# Sequence Changes in a Nanobody Against an Ester Cyclase

The most distinctive residue of this site is a lysine on a target helix, a positive charge that several parts of the nanobody approached at once. The target was an ester cyclase, or possibly one domain of it.

Target sequence: MNEPSQATATASMYKQYIACLNARAWNELSEFVAADVIHNGRPLGVDGYRAMLEENFRDIPDLHFNADLVVANESHVASRLRFDCTPVQEFLGVPVNGRRVVFHEHAFYTLREGKIAEVFSLIDKTAVEAQVRP

Starting nanobody: QVQLQESGGGLVQPGGSLRLSCAASGSFNGILIMGWYRQAPGKQREQVATITSRGSIQYADSVKGRFTISRDNAKNTVYLQMNSLKPEDTAVYYCNALADVGEQYMDDSWGQGTQVTVSS

In silico complex, binder last:
Amino acid sequence: MNEPSQATATASMYKQYIACLNARAWNELSEFVAADVIHNGRPLGVDGYRAMLEENFRDIPDLHFNADLVVANESHVASRLRFDCTPVQEFLGVPVNGRRVVFHEHAFYTLREGKIAEVFSLIDKTAVEAQVRP
Amino acid sequence: QVQLQESGGGLVQPGGSLRLSCAASGSFNGILIMGWYRQAPGKQREQVATITSRGSIQYADSVKGRFTISRDNAKNTVYLQMNSLKPEDTAVYYCNALADVGEQYMDDSWGQGTQVTVSS
């Protein structure tokens, strides 16, 4: 009987987390995200993290997370996320206003006790700007 | 690679019922979420109902109490029972599945869509 490596287990946990987001299964969020999670230096905590996600879905009703690439070890995940969606208003300071845009987010996650404790995220705003030029 | 086969759409009177089904096949380690989305002409695609492999269910507010999602894990199939249908439910309904396909990848697959029309 083969046990999954820690890297495989971490990647599997992350994929379950992405599924949680796409299902909007907020009652499961605390199983993946630490109570005191920090996002881009902001100590949101899991309640603030949820609020941020809920706002993202309000602003982008067709938001759907697709992890094109997941790299993991025991304590970290790096992922490349692809979005193909239609922000209804301003997005990242850009007046997208209902236009369909395709962009990527690159994110690094630090895990603590099997949960996401810190997130470093960068969204390719330049790609969004290029698609909505006046 | 996950393939999705939808069925069950059609024309129905207001107040009627339809049952959609979506079967997943192909190569995957596991299907993490299955669900239904819909898109009416001139509108954005919206989530209707989702069910995770962990058993969590989410519905759009507009369908709560009228629609029921369920899954048959042995058949990798998800169902959407749609009761008390309204003209506002008229749309193309798409099945979506998010699958773990191993190593570094996930597969985010969509069906071709099935038309549901609610009209008197």
């Amino acid at each position: 009987m083969n046990e999954p490596s820690q890297a495989t287990a971490t990647a599997s946990m992350y994929k379950q987390y992405i599924a949680c987001l796409n299902a909007r299964a907020w009652n499961e969020l605390s199983e993946f995200v630490a109570a005191d999670v920090i996002h881009n230096g902001r100590p949101l905590g899991v309640d603030g993290y949820r609020a941020m996600l809920e706002e993202n879905f309000r602003d982008i009703p067709d938001l759907h997370f697709n992890a094109d690439l997941v790299v993991a070890n025991e304590s970290h995940v790096a992922s490349r996320l692809r979005f193909d969606c239609t922000p209804v208003q301003e997005f990242l300071g850009v007046p997208v206003n209902g236009r369909r845009v395709v962009f990527h987010e690159h994110a690094f996650y630090t895990l603590r006790e099997g949960k996401i404790a810190e997130v470093f995220s960068l969204i390719d705003k330049t790609a969004v700007e290029a698609q909505v030029r006046p | 690679q996950v393939q999705l086969q939808e069925s069950g759409g059609g024309l129905v009177q207001p107040g009627g019922s339809l049952r959609l089904s979506c079967a997943a096949s192909g190569s995957f380690n596991g299907i993490l979420i299955m669900g239904w989305y819909r898109q009416a002409p001139g509108k954005q695609r919206e989530q209707v109902a989702t069910i995770t492999s962990r058993g969590s269910i989410q519905y759009a507010d507009s369908v709560k109490g009228r629609f029921t999602i369920s899954r048959d894990n042995a058949k990798n199939t998800v169902y959407l029972q749609m009761n008390s249908l309204k003209p506002e439910d008229t749309a193309v309904y798409y099945c979506n599945a998010l699958a773990d396909v191993g190593e570094q990848y996930m597969d985010d697959s969509w069906g071709q869509g099935t038309q549901v029309t609610v009209s008197s």

Residues are numbered sequentially along each chain, not by an antibody scheme. The lysine is target Lys15. In the starting design, binder Asp100 formed a salt bridge with it, Leu32 and Met106 packed against it, and the backbones of Glu103 and Tyr105 hydrogen-bonded to it. Nearby, target Glu28 and Glu31 faced binder Arg54, and target Arg24 lay beside binder Gln47 and Gln58.

All structures and outcomes were computed, not measured: the effect of each mutation was inferred from how a structure prediction model judged the interface. Whether any of these designs binds is unknown. Each mutant was compared with the parent sequence, meaning the best design up to that point.

## 1. G102P and Q104D

Both mutations lay in CDR3. Gly102 made only slight contact with target Lys15. Gln104 packed on Leu69 and paired backbone to backbone with Val70.

Think of G102P with Q104D as an upgrade to predicted binding, of plain size. The pair was carried forward. Asp104 kept the backbone pairing but lost the packing on Leu69, and Pro102 had no steady contact. Leu32 and Leu98 gained neighbors, while Ile33 lost some. These mixed changes do not explain the gain, nor show which mutation mattered.

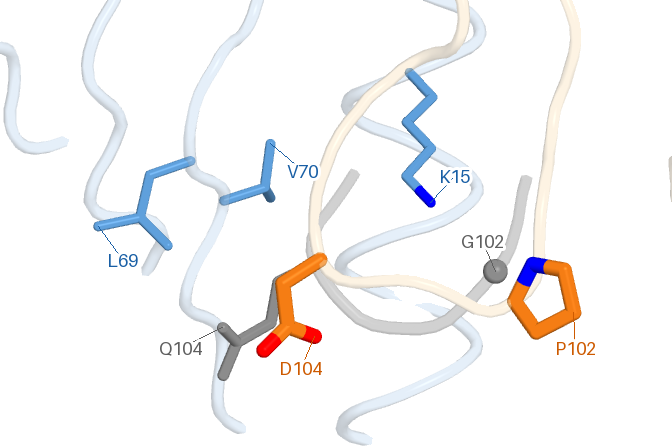
Close-up of G102P and Q104D with target Lys15, Leu69 and Val70; old side chains are gray, new ones orange and target residues blue. The close-ups each come from a single predicted structure, whose polar contacts are dashed; some don't hold up in repeat predictions, and the text doesn't count them.

## 2. S56K and L98V

Ser56, in CDR2, hydrogen-bonded to target Glu28. Leu98, in CDR3, packed on Ala19, Asn22 and His64.

The binder was changed by S56K and L98V together, and what followed for predicted binding was a large impairment. The parent sequence stayed. The model could not place this mutant reliably, so its contacts cannot be read. Valine's smaller side chain may have filled the space at 98 less well, but the pair leaves the cause open.

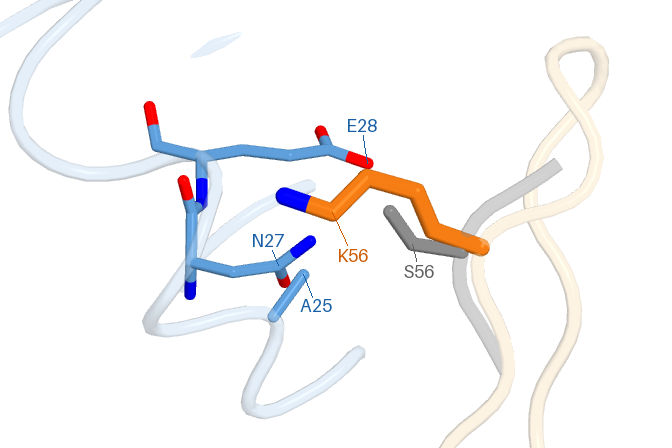
Close-up of S56K, laid onto the earlier design's pose, with target Ala25, Asn27 and Glu28.

## 3. D100N

Asp100, in CDR3, held target Lys15 through a salt bridge. Asparagine is similar in size but carries no charge.

With D100N, the binder's grip on the target was predicted to be greatly loosened, and the parent sequence was retained. No trustworthy placement emerged. The likely reason is the lost negative charge opposite Lys15.

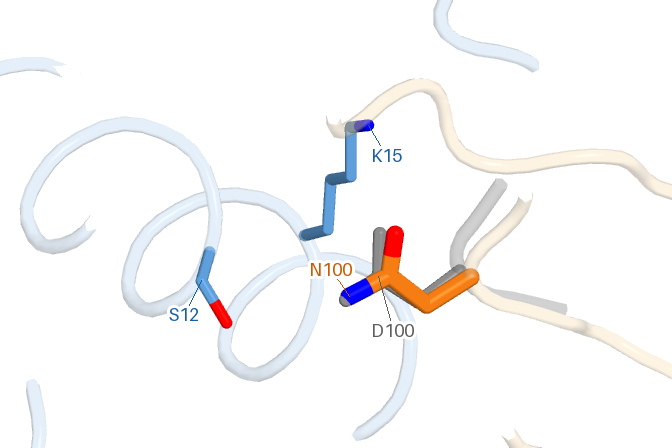
Close-up of D100N, laid onto the earlier design's pose, with target Ser12 and Lys15.

## 4. R54K

Arg54, in CDR2, hydrogen-bonded to target Gln16 and formed a salt bridge with Glu31. Lysine keeps the positive charge.

Against the running best, the R54K variant roughly tied on predicted affinity, and was not carried forward. Lys54 kept the salt bridge with Glu31 but lost the hydrogen bond to Gln16. The retained charge probably mattered more than the lost bond.

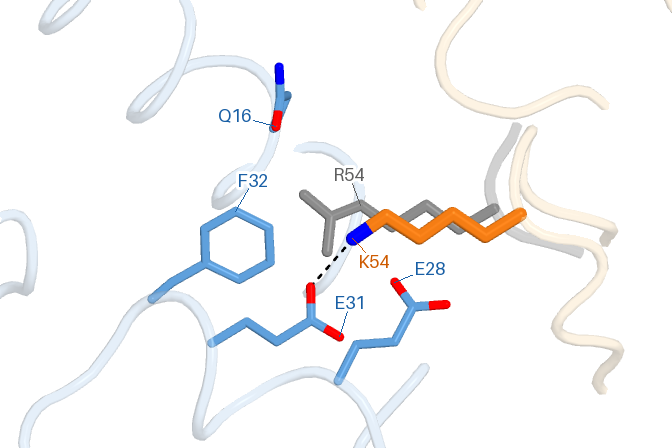
Close-up of R54K with target Gln16, Glu28, Glu31 and Phe32.

## 5. D100S

This mutant returned to Asp100 and its salt bridge with target Lys15, this time substituting a small, uncharged serine.

D100S was a large predicted loss for binding, so the parent sequence stood. Again the model settled on no dependable arrangement. Like asparagine, serine is polar but cannot supply the negative charge, which is the likeliest common cause.

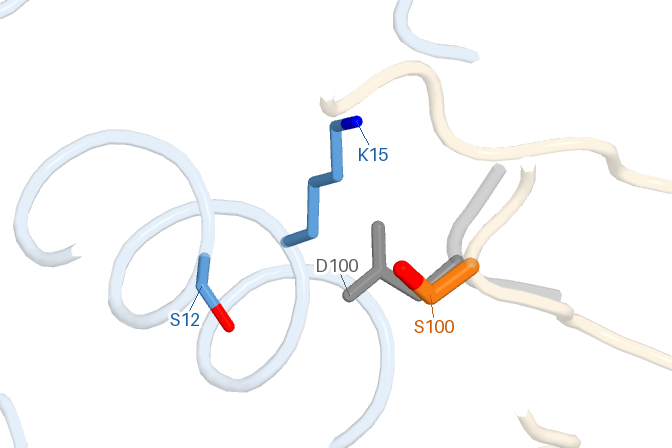
Close-up of D100S, laid onto the earlier design's pose, with target Ser12 and Lys15.

## 6. S56Y and I57T

In CDR2, Ser56 hydrogen-bonded to target Glu28, while its neighbor Ile57 had no steady contact with the target.

Think of S56Y with I57T as a roughly neutral change for predicted binding. The parent sequence was kept. Tyr56 packed on Ala25 and Glu28 in place of the hydrogen bond, and Thr57 remained without steady contact. The new packing may have offset the lost bond.

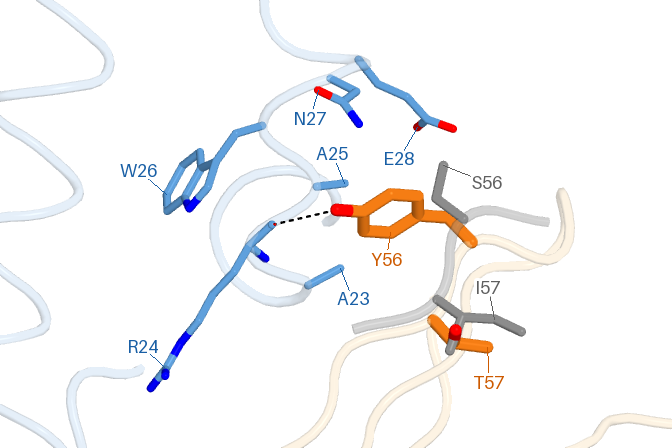
Close-up of S56Y and I57T with target Ala23, Arg24, Ala25, Trp26, Asn27 and Glu28.

## 7. Y105E and D108S

Both sites were in CDR3. The backbone of Tyr105 hydrogen-bonded to target Lys15, and its side chain packed on Asp68. Asp108 hydrogen-bonded to His64 and packed on it.

The binder was changed by Y105E and D108S, and the predicted consequence was a severe impairment of binding. Neither was carried forward. Glu105 kept the backbone bond but lost the packing on Asp68. Ser108 still bonded to His64, and its backbone gained a bond to Asn66. Placing an acid near acidic Asp68 was probably unfavorable, although the two mutations were not separated.

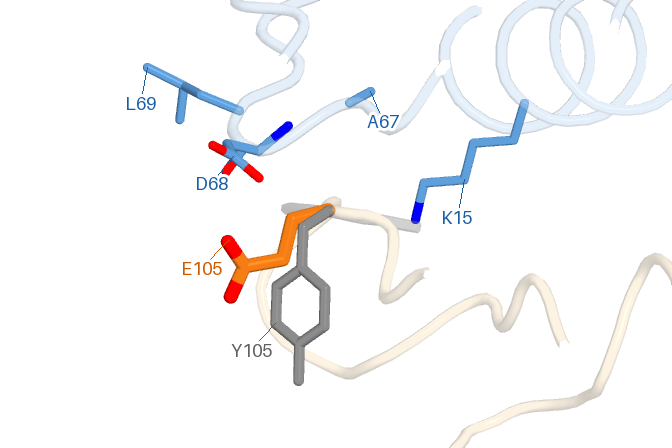
Close-up of Y105E with target Lys15, Ala67, Asp68 and Leu69.

## 8. L32Y and Y105Q

Leu32, in CDR1, packed on target Lys15, Gln16 and Ala19. Tyr105 made its backbone bond to Lys15 and packed on Asp68.

The binder was altered by L32Y and Y105Q, yet its predicted grip on the target was about as before. The parent sequence stayed. The whole pose shifted: Tyr32 packed on Gln16 and Ala19 and hydrogen-bonded to Glu28, while Gln105 moved to Thr8. Contacts gained and lost across the interface may have balanced.

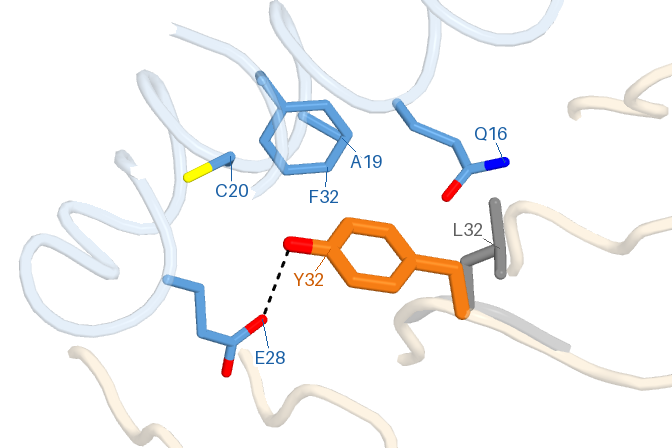
Close-up of L32Y, with the old binder laid onto the new pose, and target Gln16, Ala19, Cys20, Glu28 and Phe32.

## 9. M106I

Met106, in CDR3, packed on target Lys15 and Ile18 and paired backbone to backbone with Ala67.

Against the running best, the M106I variant came out about level on predicted affinity, and methionine was retained. Ile106 kept all these contacts and added packing on Ala67, while Leu98 lost its packing on His64. Both side chains are hydrophobic and of similar bulk, which probably explains the tolerance.

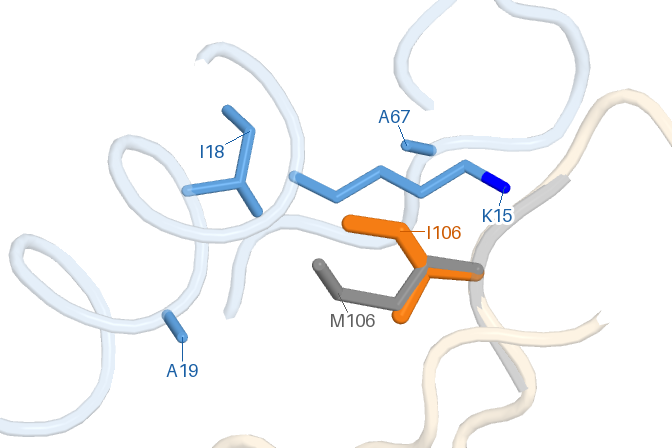
Close-up of M106I with target Lys15, Ile18, Ala19 and Ala67.

## 10. R54Q and D104E

Arg54 hydrogen-bonded to target Gln16 and formed a salt bridge with Glu31. Asp104 paired through its backbone with Val70.

R54Q with D104E was a large predicted loss for binding, and the parent sequence was unchanged. No pose was reliable enough to interpret. Glutamine cannot replace arginine's charge opposite Glu31, a plausible cause, but the longer acid at 104 may also have contributed.

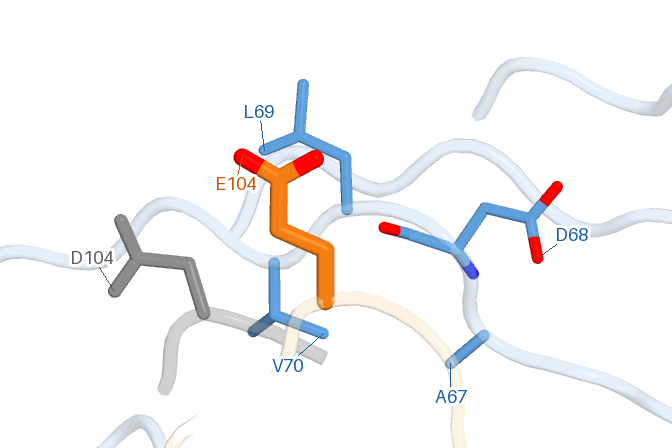
Close-up of D104E, laid onto the earlier design's pose, with target Ala67, Asp68, Leu69 and Val70.

## 11. Q58Y

Gln58, in CDR2, packed on target Arg24.

Think of Q58Y as a large upgrade to predicted binding. It was carried forward. Tyr58 still packed on Arg24 and added a hydrogen bond to it. Elsewhere, Ile33 gained packing on Ala19 and Asn22, and Tyr37 bonded to His64. An aromatic ring probably suits the long arginine side chain better than glutamine does.

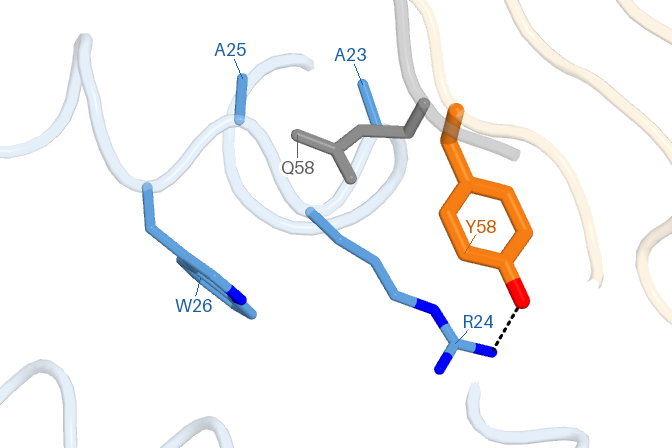
Close-up of Q58Y with target Ala23, Arg24, Ala25 and Trp26.

## 12. Y105E and D108H

Tyr105 still bonded to target Lys15 through its backbone and packed on Asp68. Asp108 hydrogen-bonded to His64 and packed on Asn66.

The binder was changed by Y105E and D108H, and what followed was a large predicted impairment. The parent sequence stayed. The mutant's contacts could not be resolved with confidence. Glutamate near Asp68 again offers a likely reason, but histidine at 108 cannot be excluded.

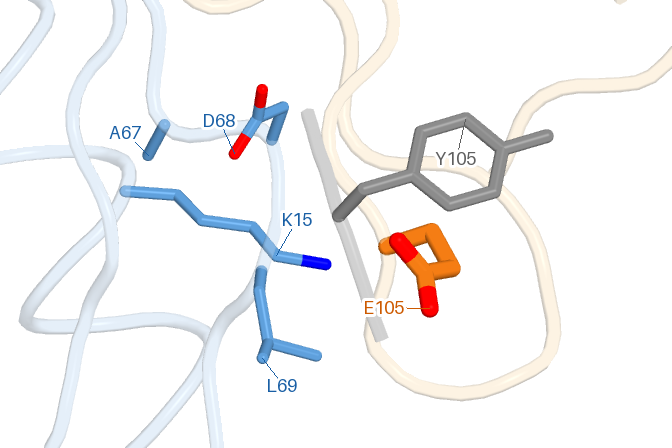
Close-up of Y105E, laid onto the earlier design's pose, with target Lys15, Ala67, Asp68 and Leu69.

## 13. Y58R

Tyr58 packed on target Arg24 and hydrogen-bonded to it. Arginine is also long, but positively charged.

With Y58R, the binder's predicted grip on the target was greatly loosened, and tyrosine was retained. Arg58 still packed on Arg24, but now set like charge against like, the probable cause. Contacts from Ile33, Tyr37 and Arg45 were also lost, while Gln44 gained a bond to the backbone of Thr86.

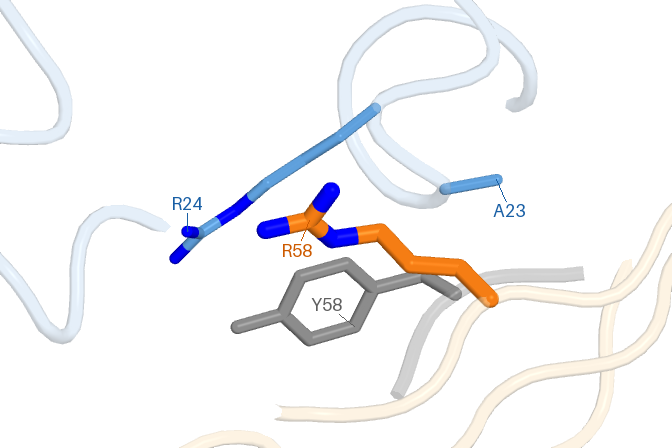
Close-up of Y58R with target Ala23 and Arg24.

## 14. L32S

Leu32 packed on target Lys15, Gln16 and Ala19. Serine is smaller and polar.

Against the running best, the L32S variant lost heavily on predicted affinity, and leucine stayed. The model gave no firm placement. Serine probably could not replace leucine's bulk and hydrophobic surface.

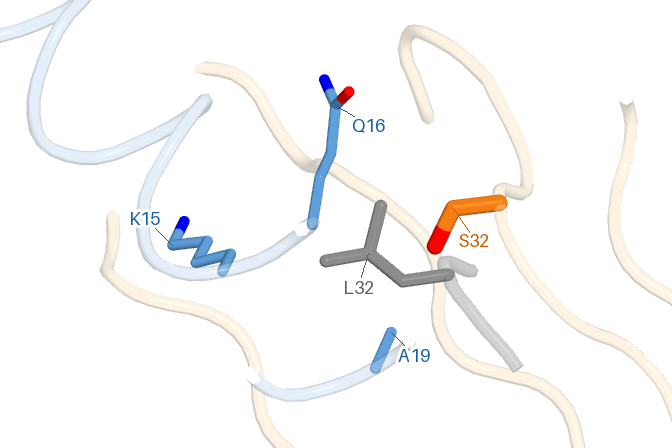
Close-up of L32S with target Lys15, Gln16 and Ala19.

## 15. I33V

Ile33, in CDR1, packed on target Ala19, Asn22 and Ala23. Valine is slightly smaller.

I33V was a plain predicted gain for binding, and was carried forward. Val33 kept Ala19 and Ala23 but lost Asn22. Thr50 gained packing on Ala23 and a bond to its backbone, and Thr52 bonded to Glu28. Bonds from Tyr37, Arg45 and Tyr58 disappeared. The smaller side chain may have let its neighbors settle better, though the contacts are mixed.

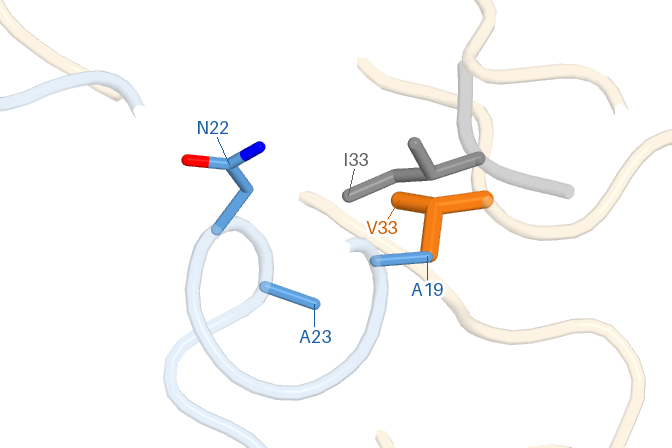
Close-up of I33V with target Ala19, Asn22 and Ala23.

## 16. S56T

Ser56 now hydrogen-bonded to target Asn27 and Glu28 and packed on Glu28.

Think of S56T as a nearly neutral mutation for predicted binding; serine was kept. Thr56 retained those contacts and added packing on Ala25 and Asn27. Threonine shares serine's hydroxyl group, which probably accounts for the similarity.

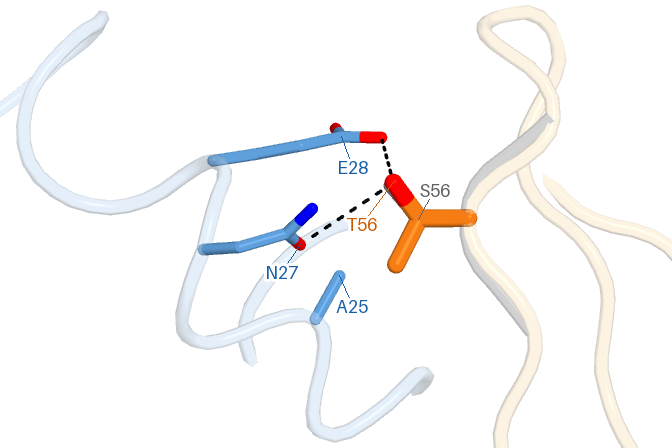
Close-up of S56T with target Ala25, Asn27 and Glu28.

## 17. Y58W

Tyr58 packed on target Arg24, its earlier hydrogen bond no longer present.

The binder was changed by Y58W, with little or no net effect on predicted binding, so the parent sequence remained. Trp58 also packed on Arg24. Both residues are aromatic, which probably explains the near tie.

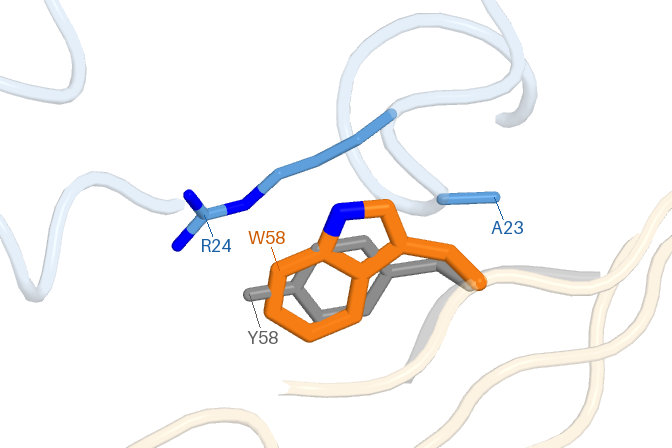
Close-up of Y58W with target Ala23 and Arg24.

## The best design and what this target wants

The overall best design carried G102P, Q104D, Q58Y and I33V, and was predicted to bind far better than the starting nanobody.

Final sequence: QVQLQESGGGLVQPGGSLRLSCAASGSFNGILVMGWYRQAPGKQREQVATITSRGSIYYADSVKGRFTISRDNAKNTVYLQMNSLKPEDTAVYYCNALADVPEDYMDDSWGQGTQVTVSS

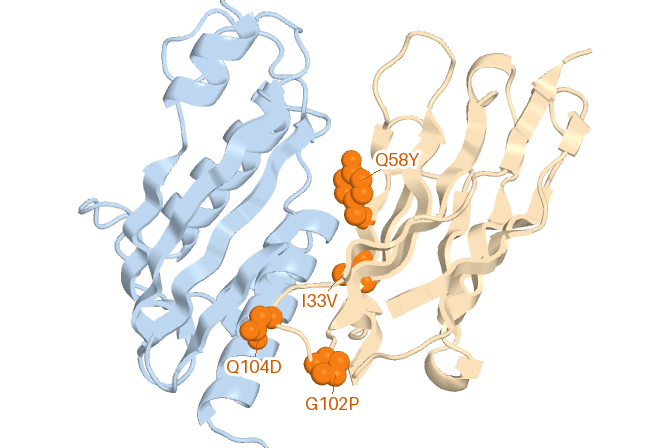
The whole final complex, with the target pale blue, the binder pale orange and the side chains that differ from the start shown as orange spheres.

The predictions favor a binder that matches the site's charges. Position 100 needs an acid for target Lys15; neither asparagine nor serine sufficed. Position 54 favors a positive charge facing Glu31, since lysine matched arginine; glutamine failed only alongside D104E. Position 58 favors an aromatic side chain over Arg24, whether tyrosine or tryptophan, and a positive charge there should be avoided.

Hydrophobic contacts matter too. Position 32 wants bulk: leucine served, serine did not, and tyrosine was tolerated alongside Y105Q. Valine was preferred over isoleucine at 33, and methionine and isoleucine were interchangeable at 106. Position 56 accepted serine or threonine, and tyrosine alongside I57T.

Some lessons remain tentative. Glutamate at 105 is best avoided near Asp68, though both of its failures included a change at 108. The failure of S56K with L98V cannot be assigned to either mutation, nor can the gain from G102P with Q104D.